Mutations in an antibody Fv modelled against an SHSP domain-containing protein

The target is an SHSP domain-containing protein from Bacteria division TA06: MERDDILDDVNRMRNEVEALFEDFFRFQHSLALAGGHVWRPSADCYETKAHIVIIMELAGVAAEDVEVFASARALTVRGTRRDLTPRERHRNYHKMEINFGDFEQVIPFWCSVDIDDLETSLDRGILTIRMPKEGSRPQPRTIDIE

The starting Fv, numbered sequentially along each chain, is: VH: QVQLQHSGGGLEQPGGSLRISCAASGFNVKNGGFSWVRQAPGKGLQWVSTIGNVGNFKHYADSVRGRFTVSRDTSKNMVYLQMNSLRVEDTALYYCVKGIYGFGFWGQGTLVTVSS VL: DIQMTQSPATLSVSPGETVTLSCRASQSIGNHLAWYRHKAGQAPMILVSGASNLASGAPARFSGSGYGTEFTLTITSLQSEDFAVYYCLQYYSISTTFGQGTKVEVK

Predicted starting complex, target first:
């Protein structure tokens, strides 16, 4: 098998895996969109020399009610914010802007990212997600190319 | 292909221990959370445990809390359910499922039988 | 734990019929309810989340409704693959629970 054939096979496999993840993420995303009850958390994205960083506002969301998915093309954050309002027999709302229930945010990547090295934290309602840029760190446990 | 492959099921005595496993292929187990769901013979589905990927939280059904431990090993790309102090009512087909609420892909299941 | 009660336990129907399945929660769960179809020998399939949000890949003949404690799943024009057991799941509590299931079988 020629070297070009091997590279084509590797690229095909990577594309197939990425397509499967994107189908999985679209499935999750479609669950969120169909009812019109899904809200979208505010997010900022920035990069450093070696990382992509995503920061998202999730006040009142417990860590057990959120999960992060990454594909080669995008990061998806989904989960639910439970209704924390006091239980009252009758409520006469004069202002109603806080979103509860299921949420989803999708952030497209602007560069190649090592999605296998995803790190997350949730602190005081701020979700932070870090991913190394592709080729910026050694990969000792997956493929030893050093 | 994206797959969840089960192993580690079998027969145990009440009070015994067993670890069942779920091998991920086609994706890294850091990517998203996982749930364990079981189905006893002739019964419905029962959620057992969840492991998340935000803060790596773990949750358990009341019926297994203190006896079962969910974990993941990113170096082996595996999700585990360690089952201690087994009871006859733990007899079931155990599924690992992608997602913290079980909305994703399901494995084929592995049978755990607990009897004297 | 929040208990989920499904009715009827068994429903005998012919292909092409429209059916409605019910699920009741022991306390308000808002819209945090999902529906699954489980055919023998296959993994369960999600149909609906958020009480009314049709899952990607779920057939359009499925629709869910409800809020609080009372929920329904409607299947229009039953197909052969729809003869299965249906489960509701509450995810309002961290300790999620399934209903006991409704078996839909061919008459």
């Amino acid at each position: 098998m020629e070297r070009d054939d091997i590279l084509d096979d590797v690229n095909r496999m990577r594309n197939e895996v990425e397509a499967l993840f994107e189908d999985f993420f679209r499935f999750q995303h479609s669950l969120a969109l169909a009812g019109g009850h899904v809200w979208r958390p505010s997010a900022d994205c920035y990069e450093t020399k070696a990382h992509i960083v995503i920061i998202m506002e999730l006040a009142g969301v417990a860590a057990e009610d959120v999960e992060v998915f990454a594909s080669a093309r995008a990061l998806t954050v989904r989960g639910t914010r439970r209704d924390l309002t006091p239980r009252e027999r009758h409520r006469n709302y004069h202002k109603m802007e806080i979103n509860f229930g299921d949420f989803e945010q999708v952030i497209p990547f602007w560069c190649s990212v090592d999605i296998d090295d995803l790190e997350t934290s949730l602190d005081r309602g701020i979700l932070t997600i870090r991913m190394p840029k592709e080729g910026s760190r050694p990969q000792p446990r997956t493929i030893d190319i050093e | 292909q994206v797959q969840l492959q089960h192993s580690g099921g079998g027969l145990e005595q009440p009070g015994g221990s067993l670890r069942i496993s779920c091998a991920a292929s086609g994706f890294n187990v850091k990517n998203g959370g996982f749930s364990w769901v079981r189905q006893a013979p002739g019964k419905g589905l029962q959620w057992v445990s969840t492991i998340g990927n935000v803060g790596n939280f773990k949750h358990y059904a009341d019926s297994v809390r203190g006896r079962f431990t969910v974990s993941r090993d990113t170096s082996k790309n595996m999700v585990y359910l360690q089952m201690n102090s087994l009871r006859v009512e733990d007899t079931a087909l155990y599924y690992c499922v992608k997602g913290i609420y079980g909305f994703g892909f399901w494995g084929q299941g592995t049978l755990v039988t607990v009897s004297s | 734990d929040i208990q989920m009660t499904q009715s009827p336990a068994t429903l005998s129907v012919s292909p092409g019929e429209t059916v409605t399945l019910s699920c009741r929660a022991s306390q308000s769960i808002g819209n945090h309810l999902a529906w699954y179809r489980h055919k023998a020998g296959q993994a369960p399939m999600i149909l609906v989340s958020g009480a009314s949000n049709l899952a990607s890949g779920a057939p359009a003949r499925f629709s869910g409704s409800g809020y609080g404690t009372e929920f329904t799943l409607t299947i229009t024009s039953l197909q052969s693959e729809d003869f299965a057991v249906y489960y509701c799941l509450q995810y309002y509590s961290i300790s999620t629970t399934f209903g006991q299931g409704t078996k839909v079988e061919v008459k």

All structures and binding effects described here, however plausible, are computed rather than measured.

The first candidate combines heavy F105E with light S52H/Y91H. Light Y91 packs against and hydrogen-bonds to target D102, light S52 grazes target G35 and H37, and heavy F105 has no stable contact. The result is a poorer predicted binder than the starting design, which remains the reference. Light H91 keeps a backbone hydrogen bond to target R82 but loses D102, and in the shifted pose light H32 loses its bond to target T80. These losses may explain the decline, although the mutations are not tested separately.

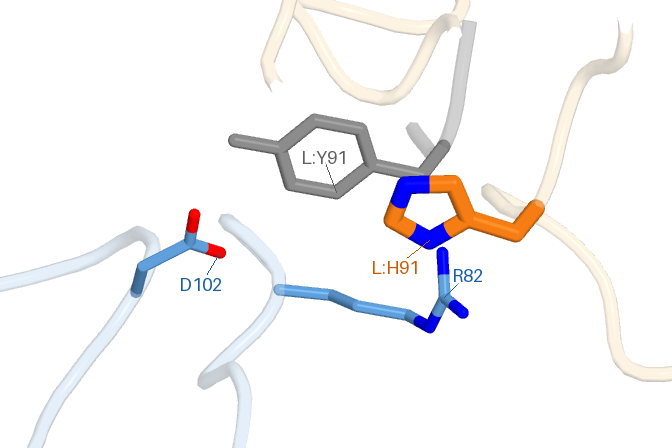
Light Y91H near target R82 and D102, with the old side chain in gray, the new in orange and target residues in blue. Each close-up shows one of several predicted models, with close polar atoms joined by dashes; only those that persist from model to model count as bonds in the text.

Heavy G55A is next paired with light Y92F. The glycine only brushes target T120, while the tyrosine hydrogen-bonds to target R87 and, through its backbone, R82. Predicted binding is essentially unchanged. Heavy A55 adds a faint contact with target A63, and light F92 retains only the R82 bond, suggesting that the tyrosine hydroxyl is dispensable.

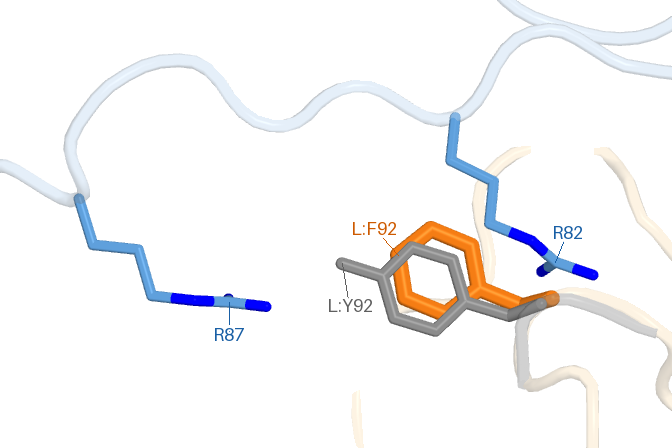
Light Y92F with target R82 and R87.

Heavy G26S alters a CDR-H1 residue with no steady hold on the target. This candidate is neither a better nor a poorer predicted binder. The pose moves, but serine also finds no partner, which probably accounts for the indifference.

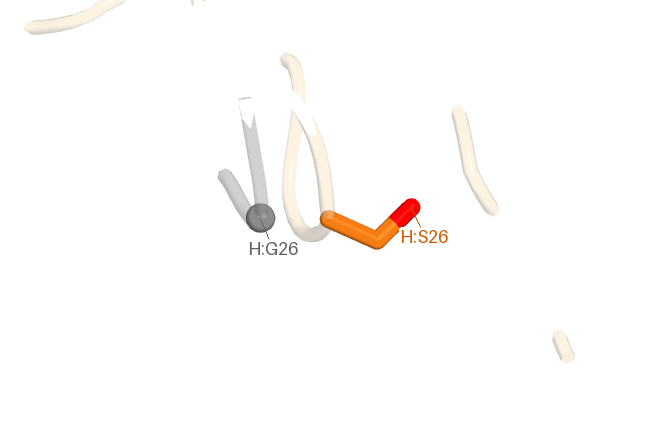
Heavy G26S, with no target residue close enough to show.

In CDR-H2, heavy G55N/F57A replaces the glycine beside target T120 and a phenylalanine lying against target A63 and E64. The pair yields a better predicted binder and becomes the reference. Heavy N55 packs against target A63 and L122 and hydrogen-bonds to the L122 backbone, while heavy A57 preserves the contacts of the larger ring. With the change in pose, heavy V54 also reaches target L122. Closer engagement of this strand is the likely benefit, though the credit belongs to the pair.

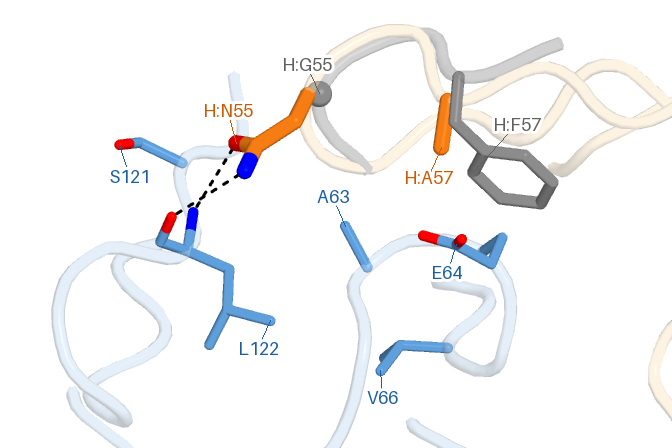
Heavy G55N/F57A among target A63, E64, V66, S121 and L122.

The next candidate carries heavy N28H and light Y91V/Y92L. In the reference, heavy N28 rests on target D116, light Y91 rests on D102, and the light Y92 backbone bonds to R82. The predicted effect on binding is negligible, and the mutations are set aside. Heavy H28 keeps D116, light V91 moves onto target L31, and light L92 has no lasting contact. Hydrogen bonds from heavy Y101 to target D65 and from light H32 to target T80 disappear, so the contacts do not readily explain the tie.

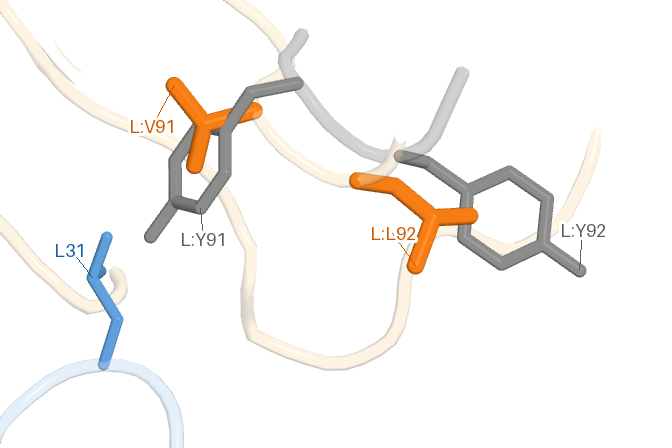
Light Y91V/Y92L near target L31, with the old binder superposed on the new pose.

Heavy G99M and light I94S change a CDR-H3 glycine that skims target E67 and a CDR-L3 isoleucine packed against target E64 and R82. Again, predicted binding stays about level. The methionine makes no steady contact and the serine only glancing ones. Heavy I100 loses its packing and backbone bond with target E67, while heavy Y101 trades its bond to target D65 for packing on R78, which may partly compensate.

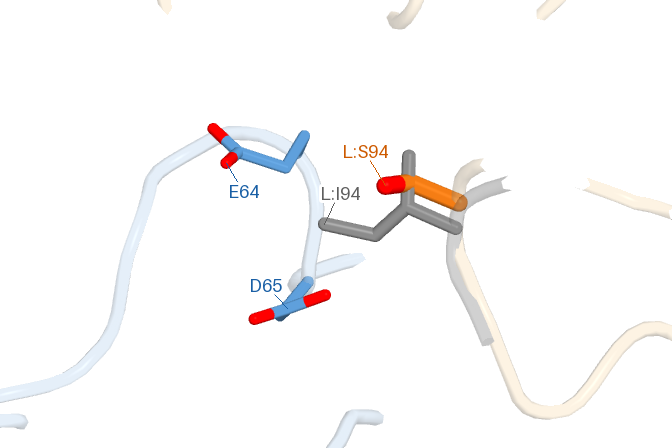
Light I94S beside target E64 and D65, with the old binder superposed on the new pose.

Heavy G26V/V54K is combined with light A55I. Of the original residues, only heavy V54 engages the target consistently, nestling among A63, V66, L122 and L127. A far poorer predicted binder results. No reliable pose emerges, so new contacts cannot be assigned. Placing a charged lysine in that nonpolar patch is a plausible cause, but the other mutations may contribute.

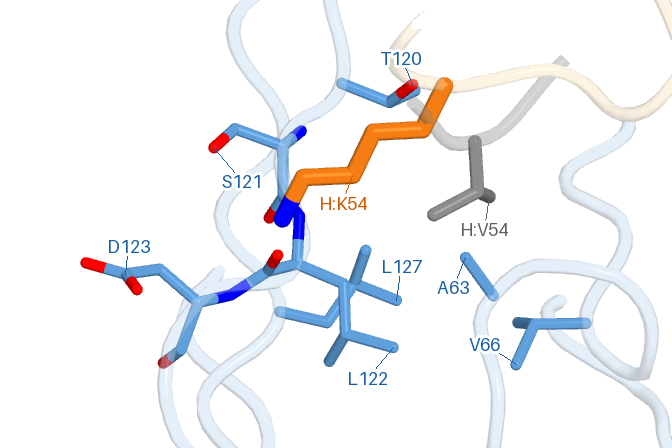
Heavy V54K laid onto the reference pose, near target A63, V66, T120, S121, L122, D123 and L127.

Heavy A57K/G99L enlarges the alanine on target A63 and E64 and the glycine near target E67. This candidate is a poorer predicted binder. The lysine touches only A63, forming no salt bridge with E64, and the leucine makes scant contact with E67. As with methionine at heavy 99, heavy I100 lets go of target E67 and heavy Y101 moves from D65 to R78. Bulk at heavy 99 therefore seems to disturb the loop, though it need not cost affinity in the prediction, as the methionine candidate shows.

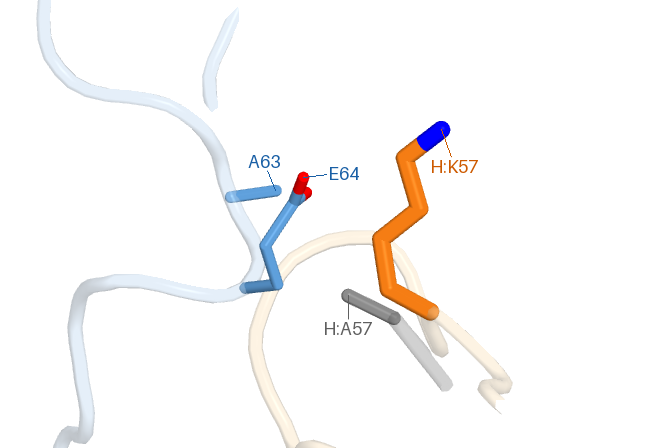
Heavy A57K with target A63 and E64.

Heavy N55G/I100F with light I94V alters the asparagine bonded to target L122, the heavy isoleucine contacting target D65 and E67, and the light isoleucine on target E64 and R82. Together they make a poorer predicted binder. Glycine forfeits A63 and L122, phenylalanine keeps only the packing on E67, and valine scarcely reaches its neighbours. Contact thins at every mutated site, and any of these losses could matter.

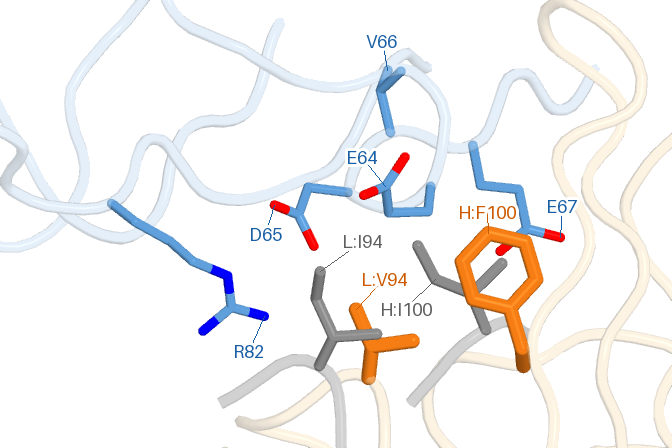
Heavy I100F and light I94V with target E64, D65, V66, E67 and R82.

Heavy N53S accompanies the framework mutation light S49L. Heavy N53 packs on target V68, hydrogen-bonds to its backbone, and uses its own backbone to bond to target T120. Light S49 lightly touches target L31. The combination is a much poorer predicted binder. Heavy S53 retains only the bond to V68, and light L49 has no steady contact. Asparagine may be needed to hold CDR-H2 against both strands, although the leucine could share responsibility.

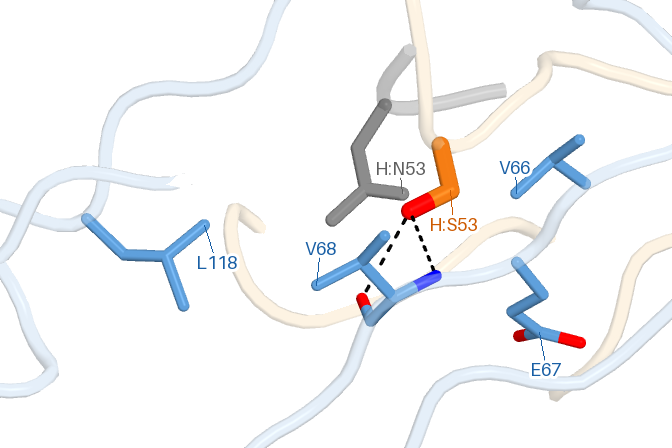
Heavy N53S near target V66, E67, V68 and L118.

Heavy Y101F/G104D is joined with light H32R. Heavy Y101 hydrogen-bonds to target D65, light H32 does so to target T80 and D102, and heavy G104 has no regular partner. This set gives a better predicted binder and is adopted as the reference. Heavy F101 packs against target D65, E67 and G79, light R32 forms a salt bridge with target D102, and heavy D104 remains unengaged. The charge pair and the ring packing probably outweigh the replaced hydrogen bonds, but their shares are unresolved.

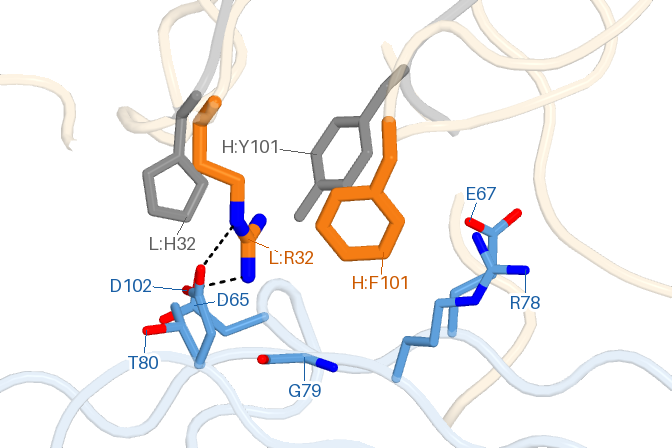
Heavy Y101F and light H32R with target D65, E67, R78, G79, T80 and D102, the old binder superposed on the new pose.

Heavy H59T changes a CDR-H2 histidine resting on target E64. On its own, it produces a better predicted binder and is carried forward. Threonine packs on the same glutamate in a shifted pose. The smaller side chain may fit more comfortably, but the contacts offer no clear explanation.

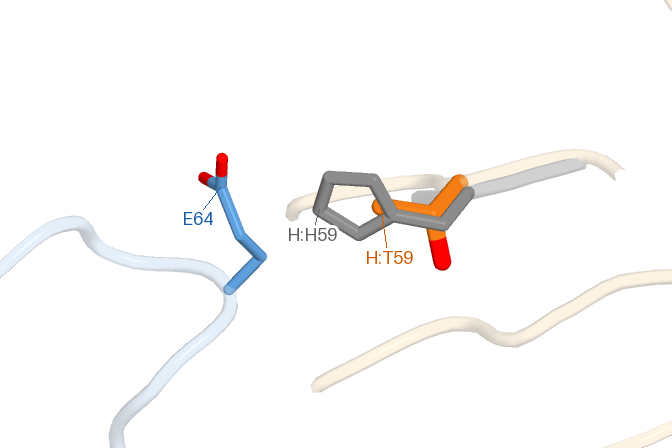
Heavy H59T beside target E64, with the old binder superposed on the new pose.

Heavy V54I/K98F and light Y92D replace the valine in the target's nonpolar patch, a lysine marginally touching target E67, and the tyrosine whose backbone bonds to target R82. The candidate is a far poorer predicted binder. Heavy I54 extends its packing to target V68 and T120, heavy F98 meets target F25, and light D92 keeps the backbone bond. However, light R32 loses its salt bridge to target D102, and heavy N28 its bond to the target D116 backbone. Removing a positive charge and adding a negative one may be unfavourable against this acidic surface, and the isoleucine cannot be judged separately.

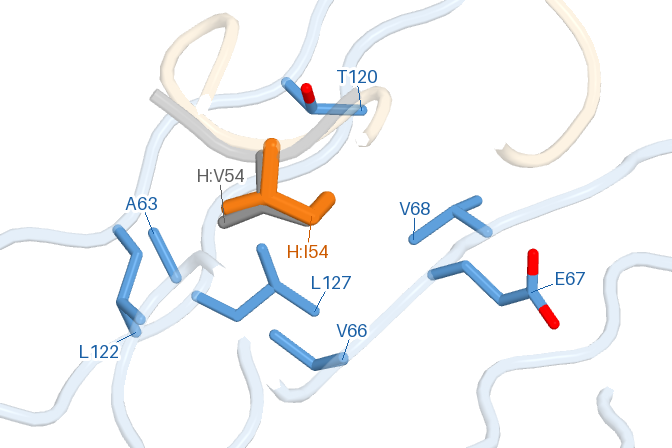
Heavy V54I among target A63, V66, E67, V68, T120, L122 and L127.

Heavy N55Y replaces the asparagine that packs on target A63 and L122 and bonds to the L122 backbone. This single mutation makes a poorer predicted binder. Tyrosine maintains both L122 interactions but exchanges A63 for S121, while light I94 gains packing on target R82. A compact residue that reaches both A63 and L122 appears to suit the site better.

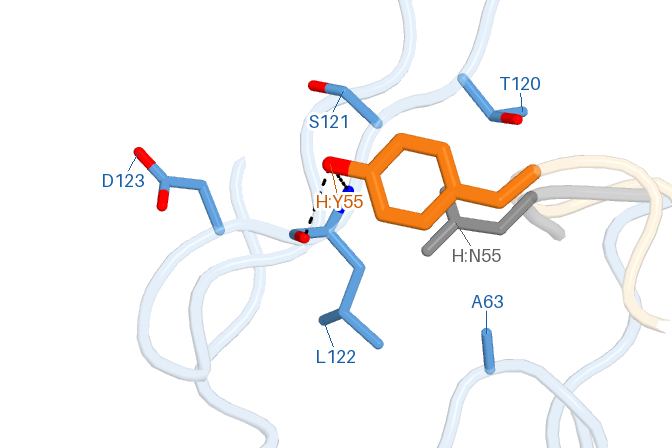
Heavy N55Y with target A63, T120, S121, L122 and D123.

The best design carries heavy G55N/F57A/H59T/Y101F/G104D and light H32R. It is a far better predicted binder than the start, with a confidently modelled interface. Its sequence is: VH: QVQLQHSGGGLEQPGGSLRISCAASGFNVKNGGFSWVRQAPGKGLQWVSTIGNVNNAKTYADSVRGRFTVSRDTSKNMVYLQMNSLRVEDTALYYCVKGIFGFDFWGQGTLVTVSS VL: DIQMTQSPATLSVSPGETVTLSCRASQSIGNRLAWYRHKAGQAPMILVSGASNLASGAPARFSGSGYGTEFTLTITSLQSEDFAVYYCLQYYSISTTFGQGTKVEVK

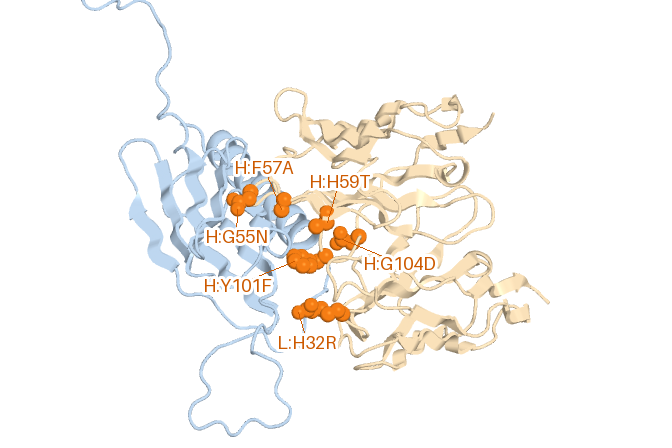
The final complex, with the target in pale blue, the binder in pale orange and the mutated side chains as orange spheres.

Overall, the predictions favour a binder that follows the target strand from V66 to A70, hydrogen-bonding to it through heavy N31, G32, G33 and N53. They favour nonpolar valine at heavy 54 against target V66, L122 and L127, asparagine at heavy 55 for the L122 backbone, and small residues at heavy 57 and 59 over target E64. Heavy I100 and F101 supply packing around target E67, D65 and G79, while positive side chains at heavy 30 and light 32 pair with target D117 and D102. Tyrosine at heavy 55 is disfavoured. On the weaker evidence of combined mutations, the predictions also argue against charge at heavy 54, a shorter residue at heavy 53, bulk at heavy 99, and changes that break the salt bridge to target D102.